The target, a CopG family transcriptional regulator from a Betaproteobacteria bacterium: MNIGYVALTIPDDVVTWINGHFREIDRATAIGLLEDAVDEWDKPVEARLLRCLVIGARGDIDRLSDLVEELRIDNEDVILSGEYESRGGDLVKVRDLNEPLGDS

The starting binder, a 120-residue nanobody: QVQLVESGGGLVQPGGSLRLSCAASGFTLSTYFNSWVRQAPGEGFEWVSSILKSRRTMDGDSAKGRFTTSRDDAKNTLYLQMSNLQPEDTGVYYCATLGLLDGDLEVDSWGQGTQVTVSS

The site combines an acidic helical surface (Asp66, Glu70, Glu76, Asp77) with a hydrophobic patch running from Leu80 to the strand residues Tyr84 and Leu91. The nanobody meets it with all three CDR loops and framework Trp47. Numbering is sequential along each chain, and every edit is in the binder. All structures and outcomes here are computed, not measured. Each candidate is built from and compared with the current lead, initially the starting binder.

Q: Consider Phe33→Met with Leu52→Ile. Do they raise, lower or preserve predicted binding?

A: They lower it sharply. Phe33 in CDR1 and Leu52 in CDR2 both rest against the target's Asp77 and Leu80. The replacements are also hydrophobic, yet no reliable pose emerges. Shape may matter here, though neither edit can be blamed alone.

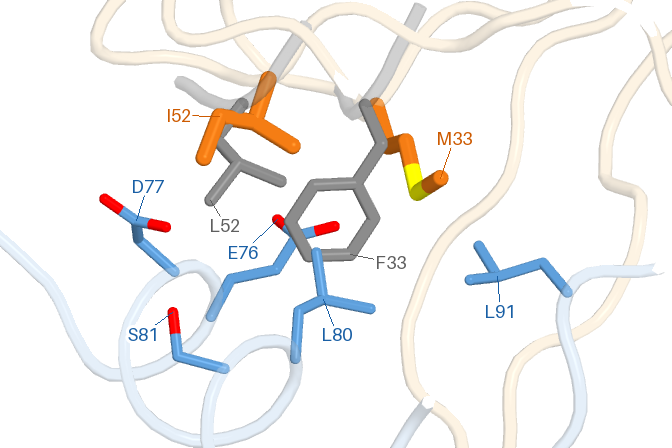
Phe33→Met and Leu52→Ile near target Asp77 and Leu80, with old side chains gray, new ones orange and target residues blue. Only one of the repeated predictions is pictured each time, with dashes for its possible hydrogen bonds; the text counts only contacts that most of the models share.

Q: What is Leu52→Arg likely to do to binding?

A: Likely diminish it greatly. Arginine might seem a good partner for the target's Asp77, but the model cannot place this binder confidently. A long, charged side chain probably fits poorly where leucine covers the target's Leu80.

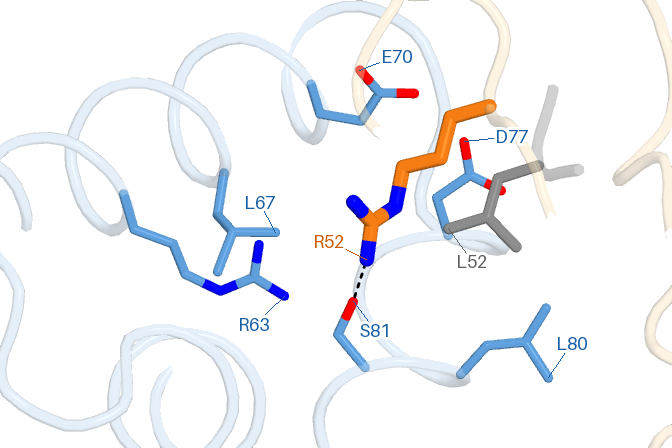
Leu52→Arg near target Asp77 and Leu80.

Q: Which direction does predicted affinity move with Ser54→Leu?

A: Upward, and this candidate becomes the current lead. The CDR2 serine's side-chain hydrogen bond to the target's Asp77 goes, but the backbone bond stays, and leucine touches target Ile73 as well as Glu70. The added nonpolar contact seems to outweigh the lost bond.

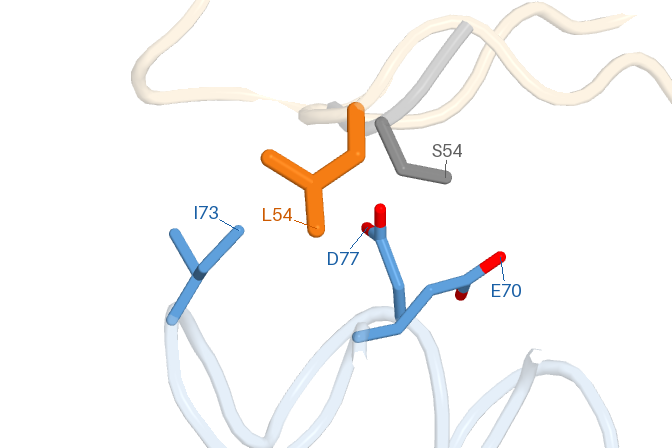
Ser54→Leu with target Glu70, Ile73 and Asp77.

Q: Does the variant with Arg56→Tyr and Gly103→Asp retain less predicted affinity than the current lead?

A: No, it holds more, and both edits carry forward. In CDR2, position 56 gives up a salt bridge to the target's Glu70 and a hydrogen bond to Ser81. Tyrosine instead lies against target Arg63 and Asp66, hydrogen-bonding to the latter. In CDR3, Asp103 gains a salt bridge to target Arg48. Either edit could be responsible.

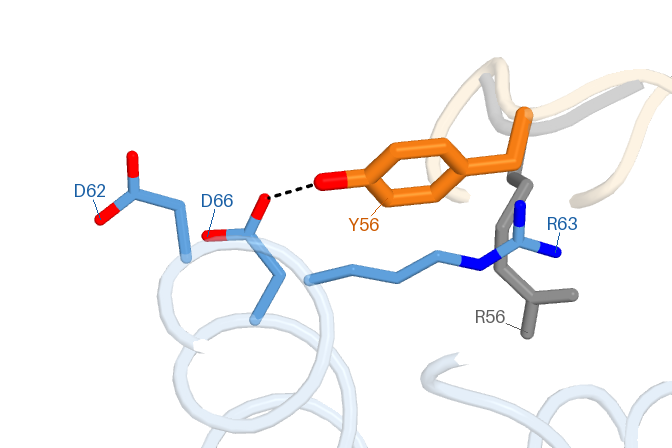
Arg56→Tyr by target Asp62, Arg63 and Asp66, with the old binder laid onto the new pose.

Q: Do Arg55→Gly, Leu98→Glu and Gly99→Arg favour binding or disfavour it?

A: They favour it, the model predicts, and all join the lead. Positions 55 and 98 make no lasting target contact before or after. In CDR3, Gly99 only grazes the target's Glu76, whereas arginine forms a salt bridge with it. That is the visible gain, but its contribution is not isolated.

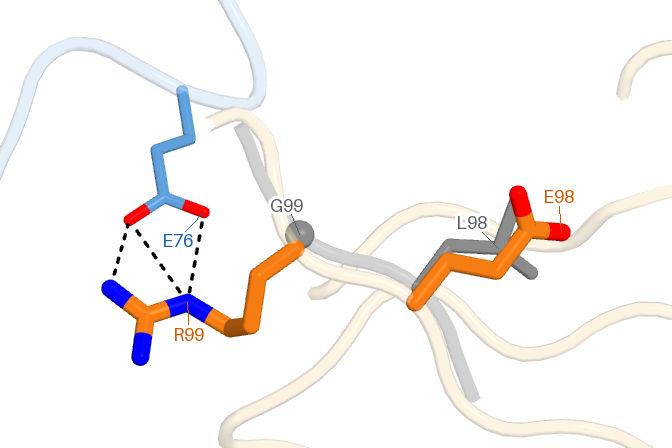
Gly99→Arg and Leu98→Glu, with target Glu76.

Q: Consider Ser50→Pro, Leu54→Tyr and Leu100→Glu. Is predicted binding raised, lowered or preserved?

A: Lowered, by a lot. Tyr54 adds hydrogen bonds to the target's Arg63 and Ser81, and Pro50 meets Ser86, but the pose shifts and the binder's Trp47 loses its contacts with target Ser86, Asp90 and Leu91. CDR3's Leu100 lies against target Glu76, Ile79 and Tyr84. Glutamate gives up nearly all of that, plausibly repelled by Glu76.

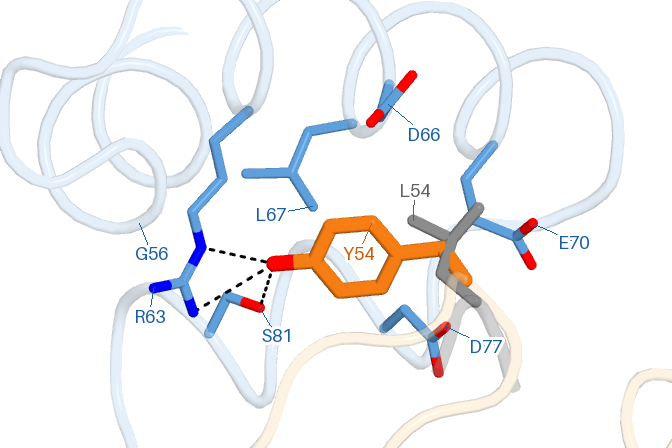
Leu54→Tyr among target Arg63, Asp66, Leu67, Glu70, Asp77 and Ser81.

Q: What are Leu52→Ser and Leu54→Pro likely to do to binding?

A: Likely diminish it severely, with no dependable pose. Serine is too small to cover the target's Leu80 as leucine does, and proline lacks the backbone NH that could bond to Asp77. Either may be enough.

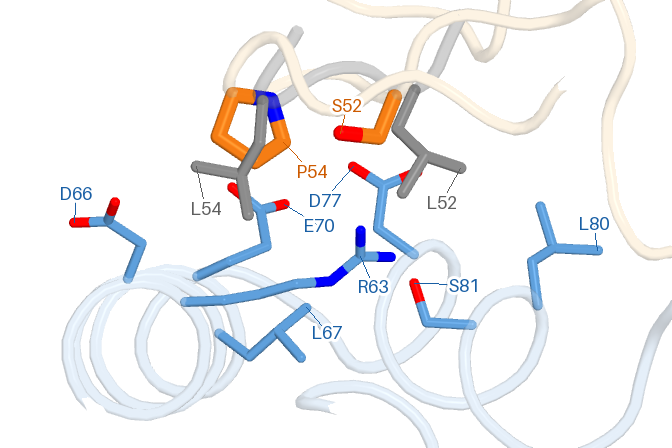
Leu54→Pro and Leu52→Ser near target Leu67, Glu70, Asp77 and Leu80.

Q: Which way does predicted affinity move with Asp103→Leu?

A: Downward. In the current lead, Asp103 forms salt bridges with the target's Arg48 and Lys93 and a backbone hydrogen bond with Tyr84. Leucine holds no steady contact. This single edit suggests that an acid suits this basic corner, despite the target's Glu83 nearby.

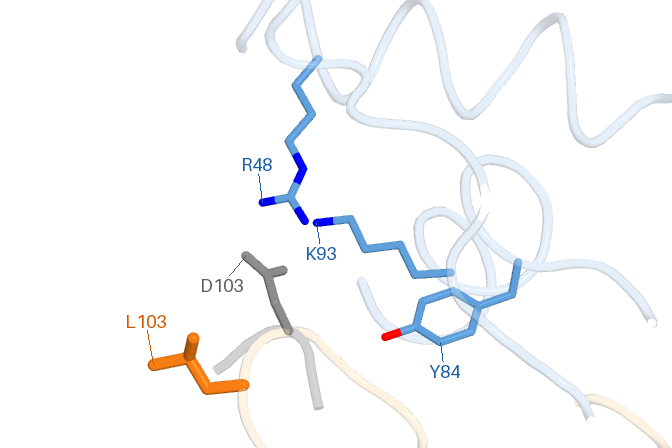
Asp103→Leu with target Arg48, Tyr84 and Lys93.

Q: Does the variant with Leu52→Arg and Tyr56→Asn retain less predicted affinity than the current lead?

A: Yes, far less, and its placement is uncertain. Asparagine removes the ring that meets the target's Arg63 and Asp66, but Arg52 has already caused a similar drop alone, so we learn little about position 56.

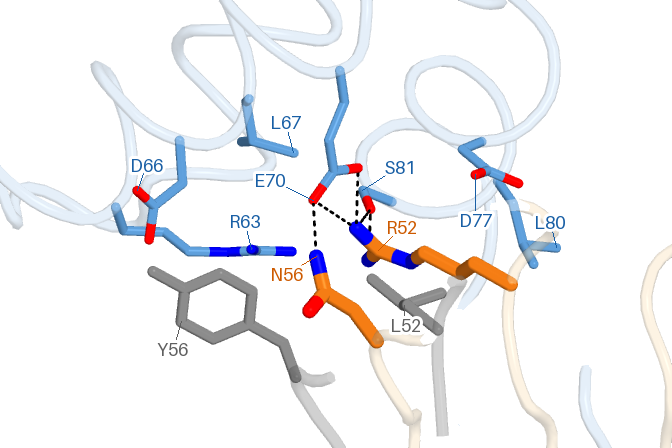
Leu52→Arg and Tyr56→Asn near target Arg63, Asp66, Asp77 and Leu80.

Q: Do Lys53→Asp, Tyr56→Lys and Asp59→Gln favour predicted binding or disfavour it?

A: They strongly disfavour it, leaving no trustworthy pose. CDR2's Lys53 pairs with the target's Asp74 and Glu76, so aspartate probably turns attraction into repulsion. Lys56 may also clash in charge with target Arg63, while Asp59 only brushes target Ser86 to begin with.

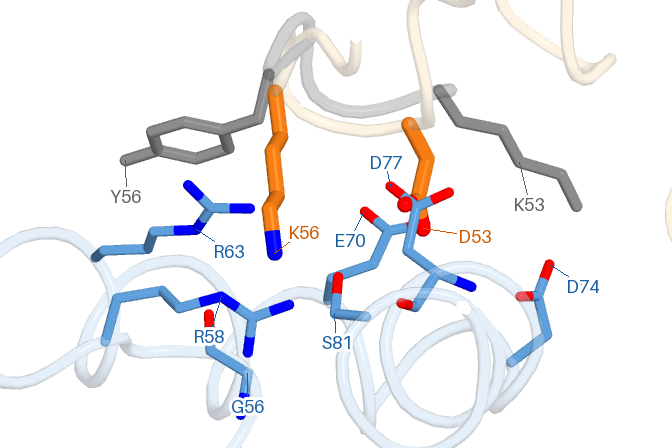
Lys53→Asp and Tyr56→Lys near target Arg63, Asp74 and Asp77, with the variant laid onto the earlier design's pose.

Q: Consider Phe33→Thr with Tyr56→Arg. Do they raise, lower or preserve predicted binding?

A: They roughly preserve it, and the lead stands. Threonine keeps only faint contact with the target's Glu76 and Leu80. Arg56 trades the hydrogen bond to target Asp66 for a salt bridge with Glu70, though it sits near the like-charged Arg63. Either both positions have some latitude or the edits offset each other.

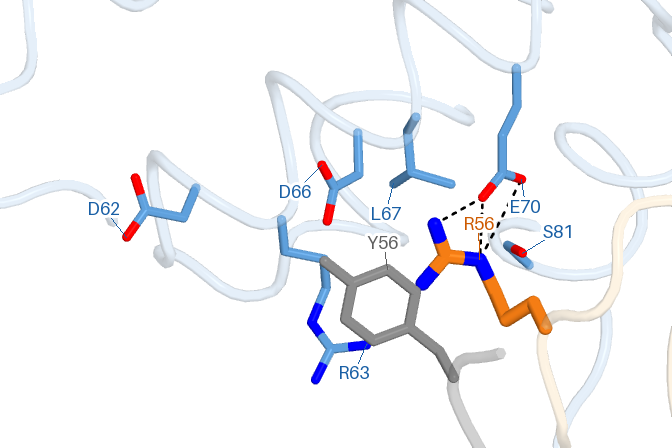
Tyr56→Arg with target Arg63, Asp66, Leu67 and Glu70.

Q: What are Leu52→Arg and Arg99→Thr likely to do to binding?

A: Likely diminish it greatly, and the model settles on no pose. Threonine cannot form a salt bridge with the target's Glu76, but losing leucine beside target Leu80 could explain the result by itself.

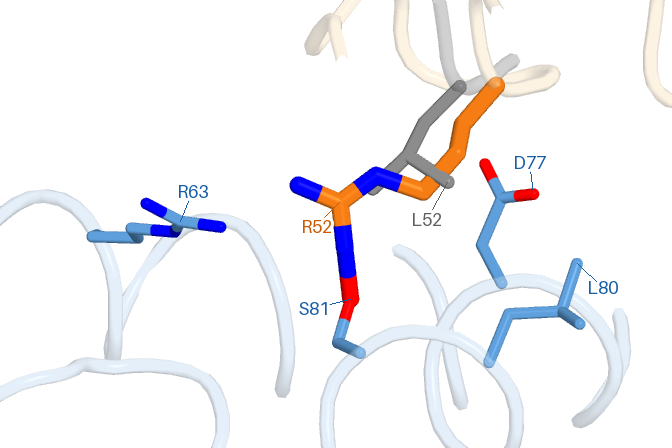
Leu52→Arg near target Arg63, Asp77, Leu80 and Ser81.

Q: Which direction does predicted affinity move with Phe33→Trp and Leu100→Glu?

A: Steeply downward. Tryptophan touches the target's Leu80 and Leu91 but leaves Glu76 and Asp77. Glu100 again loses contact with target Ile79 and Tyr84, and the binder's Arg99 and Asp103 lose their bridges to Glu76 and Arg48. Glu100 is the recurring suspect, though it is never tested alone.

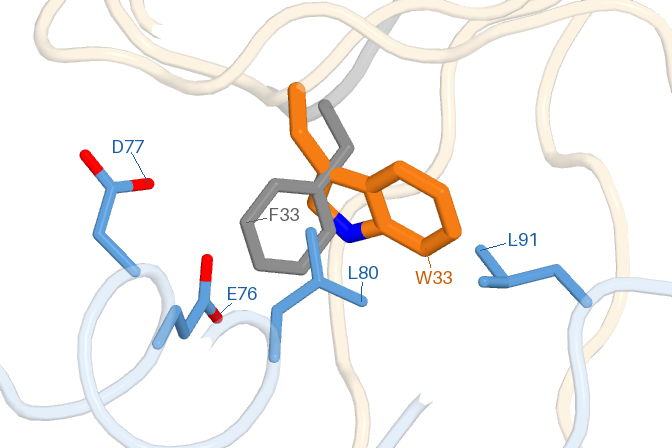
Phe33→Trp with target Glu76, Asp77, Leu80 and Leu91.

Q: Does the variant with Arg99→Glu and Leu105→Val retain less predicted affinity than the current lead?

A: No, about the same, so the lead is unchanged. The salt bridge to the target's Glu76 disappears, and CDR3's smaller Val105 keeps target Tyr84 while losing Leu80 and Leu91. The contacts don't explain this tolerance, which cautions against crediting Arg99 for the earlier gain.

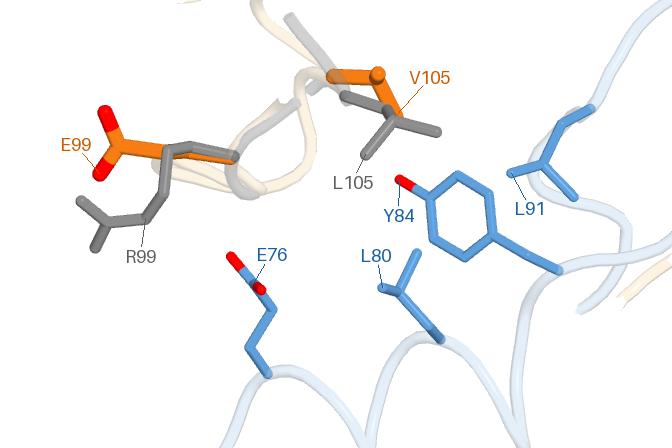
Leu105→Val and Arg99→Glu with target Glu76, Leu80, Tyr84 and Leu91.

Q: Does Glu106→Lys favour predicted binding or disfavour it?

A: Neither, it seems, and it is not kept. This CDR3 position has no stable target contact with either charge, so the reversal probably goes unfelt.

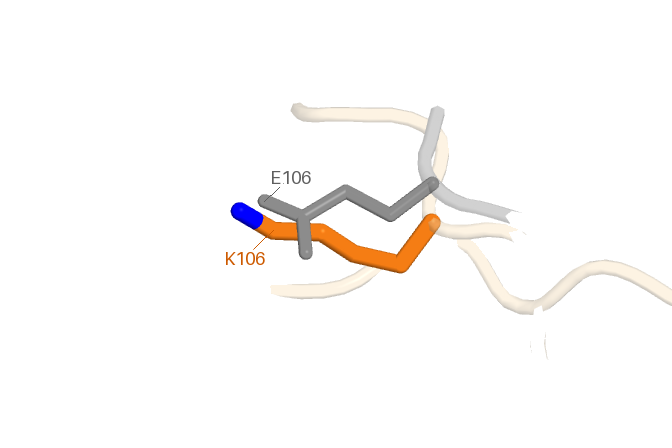
Glu106→Lys, with no target residue close enough to draw.

Q: Consider Lys53→His with Leu54→Met. Is predicted binding raised, lowered or preserved?

A: Lowered. Histidine hydrogen-bonds to the target's Glu76 but lacks lysine's salt bridges, as expected of a mostly neutral side chain. Methionine keeps most of leucine's contacts, losing target Asp66. The missing charge is a plausible cause, though both edits may contribute.

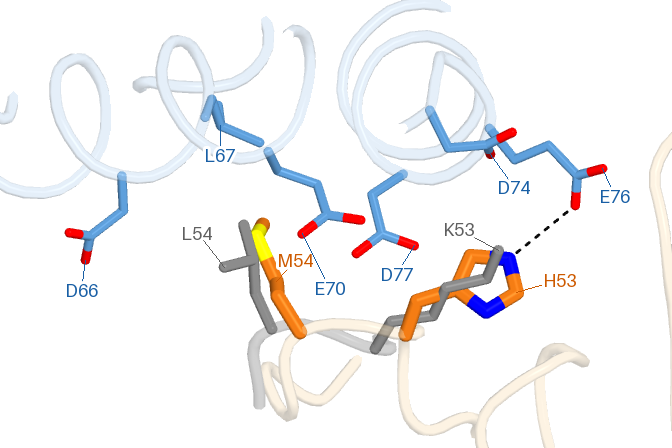
Leu54→Met and Lys53→His with target Asp66, Glu70, Asp74, Glu76 and Asp77.

Q: What are Leu52→Thr and Leu54→Val likely to do to binding?

A: Likely diminish it a great deal. Thr52 still touches the target's Asp77 but loses Leu80, and Val54 loses target Asp66 and Leu67. These shorter, beta-branched side chains appear to lack leucine's reach.

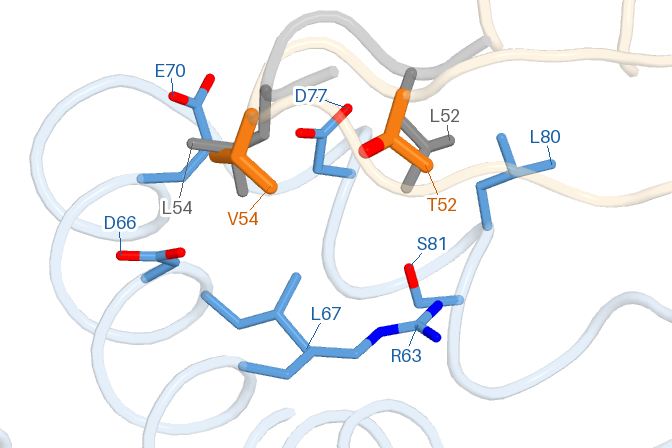
Leu54→Val and Leu52→Thr with target Asp66, Leu67, Glu70, Asp77 and Leu80.

Q: Which way does predicted affinity move with Lys53→Asn and Asp59→Thr?

A: Downward. Asparagine keeps the backbone bond to the target's Asp77 but loses the bridges to Asp74 and Glu76. Position 59 merely skims target Ser86 either way, so suspicion falls on the lost charge.

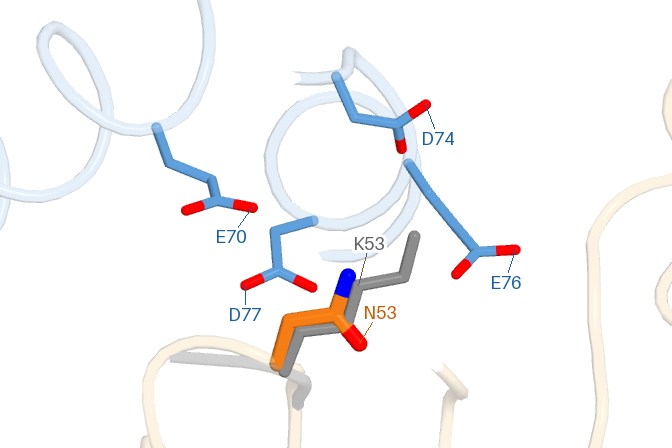
Lys53→Asn with target Glu70, Asp74, Glu76 and Asp77.

Q: Does the variant with Ser50→Gly and Asp108→Tyr retain less predicted affinity than the current lead?

A: No, it holds more and takes the lead. CDR2's Ser50 only grazes the target's Leu91, and neither Gly50 nor CDR3's Tyr108 makes steady contact. Elsewhere, the binder's Lys53 switches from target Glu76 to Glu70, and framework Glu46 meets target Gly89. The effect may be indirect, as the contacts offer no clear explanation.

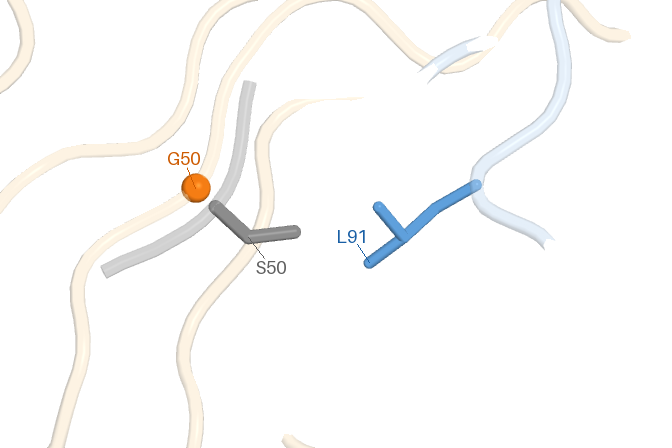
Ser50→Gly with target Leu91.

That candidate is the best overall, with a confidently modelled interface and far better predicted binding than the start. It carries Ser50→Gly, Ser54→Leu, Arg55→Gly, Arg56→Tyr, Leu98→Glu, Gly99→Arg, Gly103→Asp and Asp108→Tyr.

Its sequence: QVQLVESGGGLVQPGGSLRLSCAASGFTLSTYFNSWVRQAPGEGFEWVSGILKLGYTMDGDSAKGRFTTSRDDAKNTLYLQMSNLQPEDTGVYYCATERLLDDDLEVYSWGQGTQVTVSS

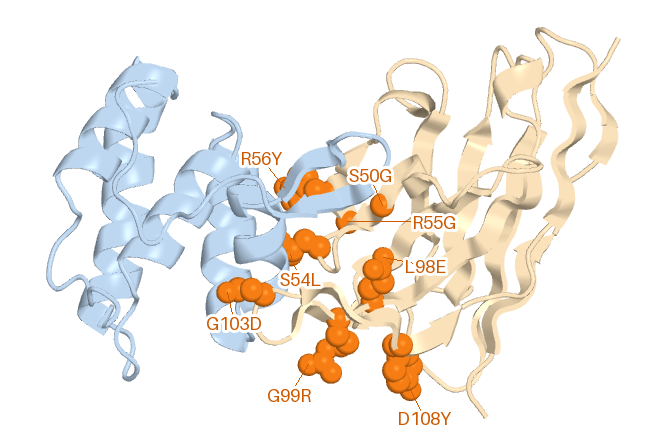
The final complex, with the target pale blue, the binder pale orange and side chains that differ from the start as orange spheres.

What does this target want? The predictions favour leucine at binder position 52, over the target's Asp77 and Leu80, and at 54, along the helix bearing Leu67 and Glu70. They favour a hydrophobic residue at 100 against target Ile79 and Tyr84. Charges do best in matching neighbourhoods: binder Lys53 among target Glu70 and Asp74, and binder Asp103 by target Arg48 and Lys93. Framework Trp47, never edited, holds the target's strand region around Leu91.

The binder's Phe33, Tyr56, Arg99 and Leu105 also contact the target but seem more flexible, since each can change in at least one paired edit with little predicted cost. The predictions argue against replacing Leu52, especially with arginine, and against removing the charge at 103. With less certainty, because those edits come in combinations, they also disfavour a neutral or acidic residue at 53, proline or valine at 54, and glutamate at 100.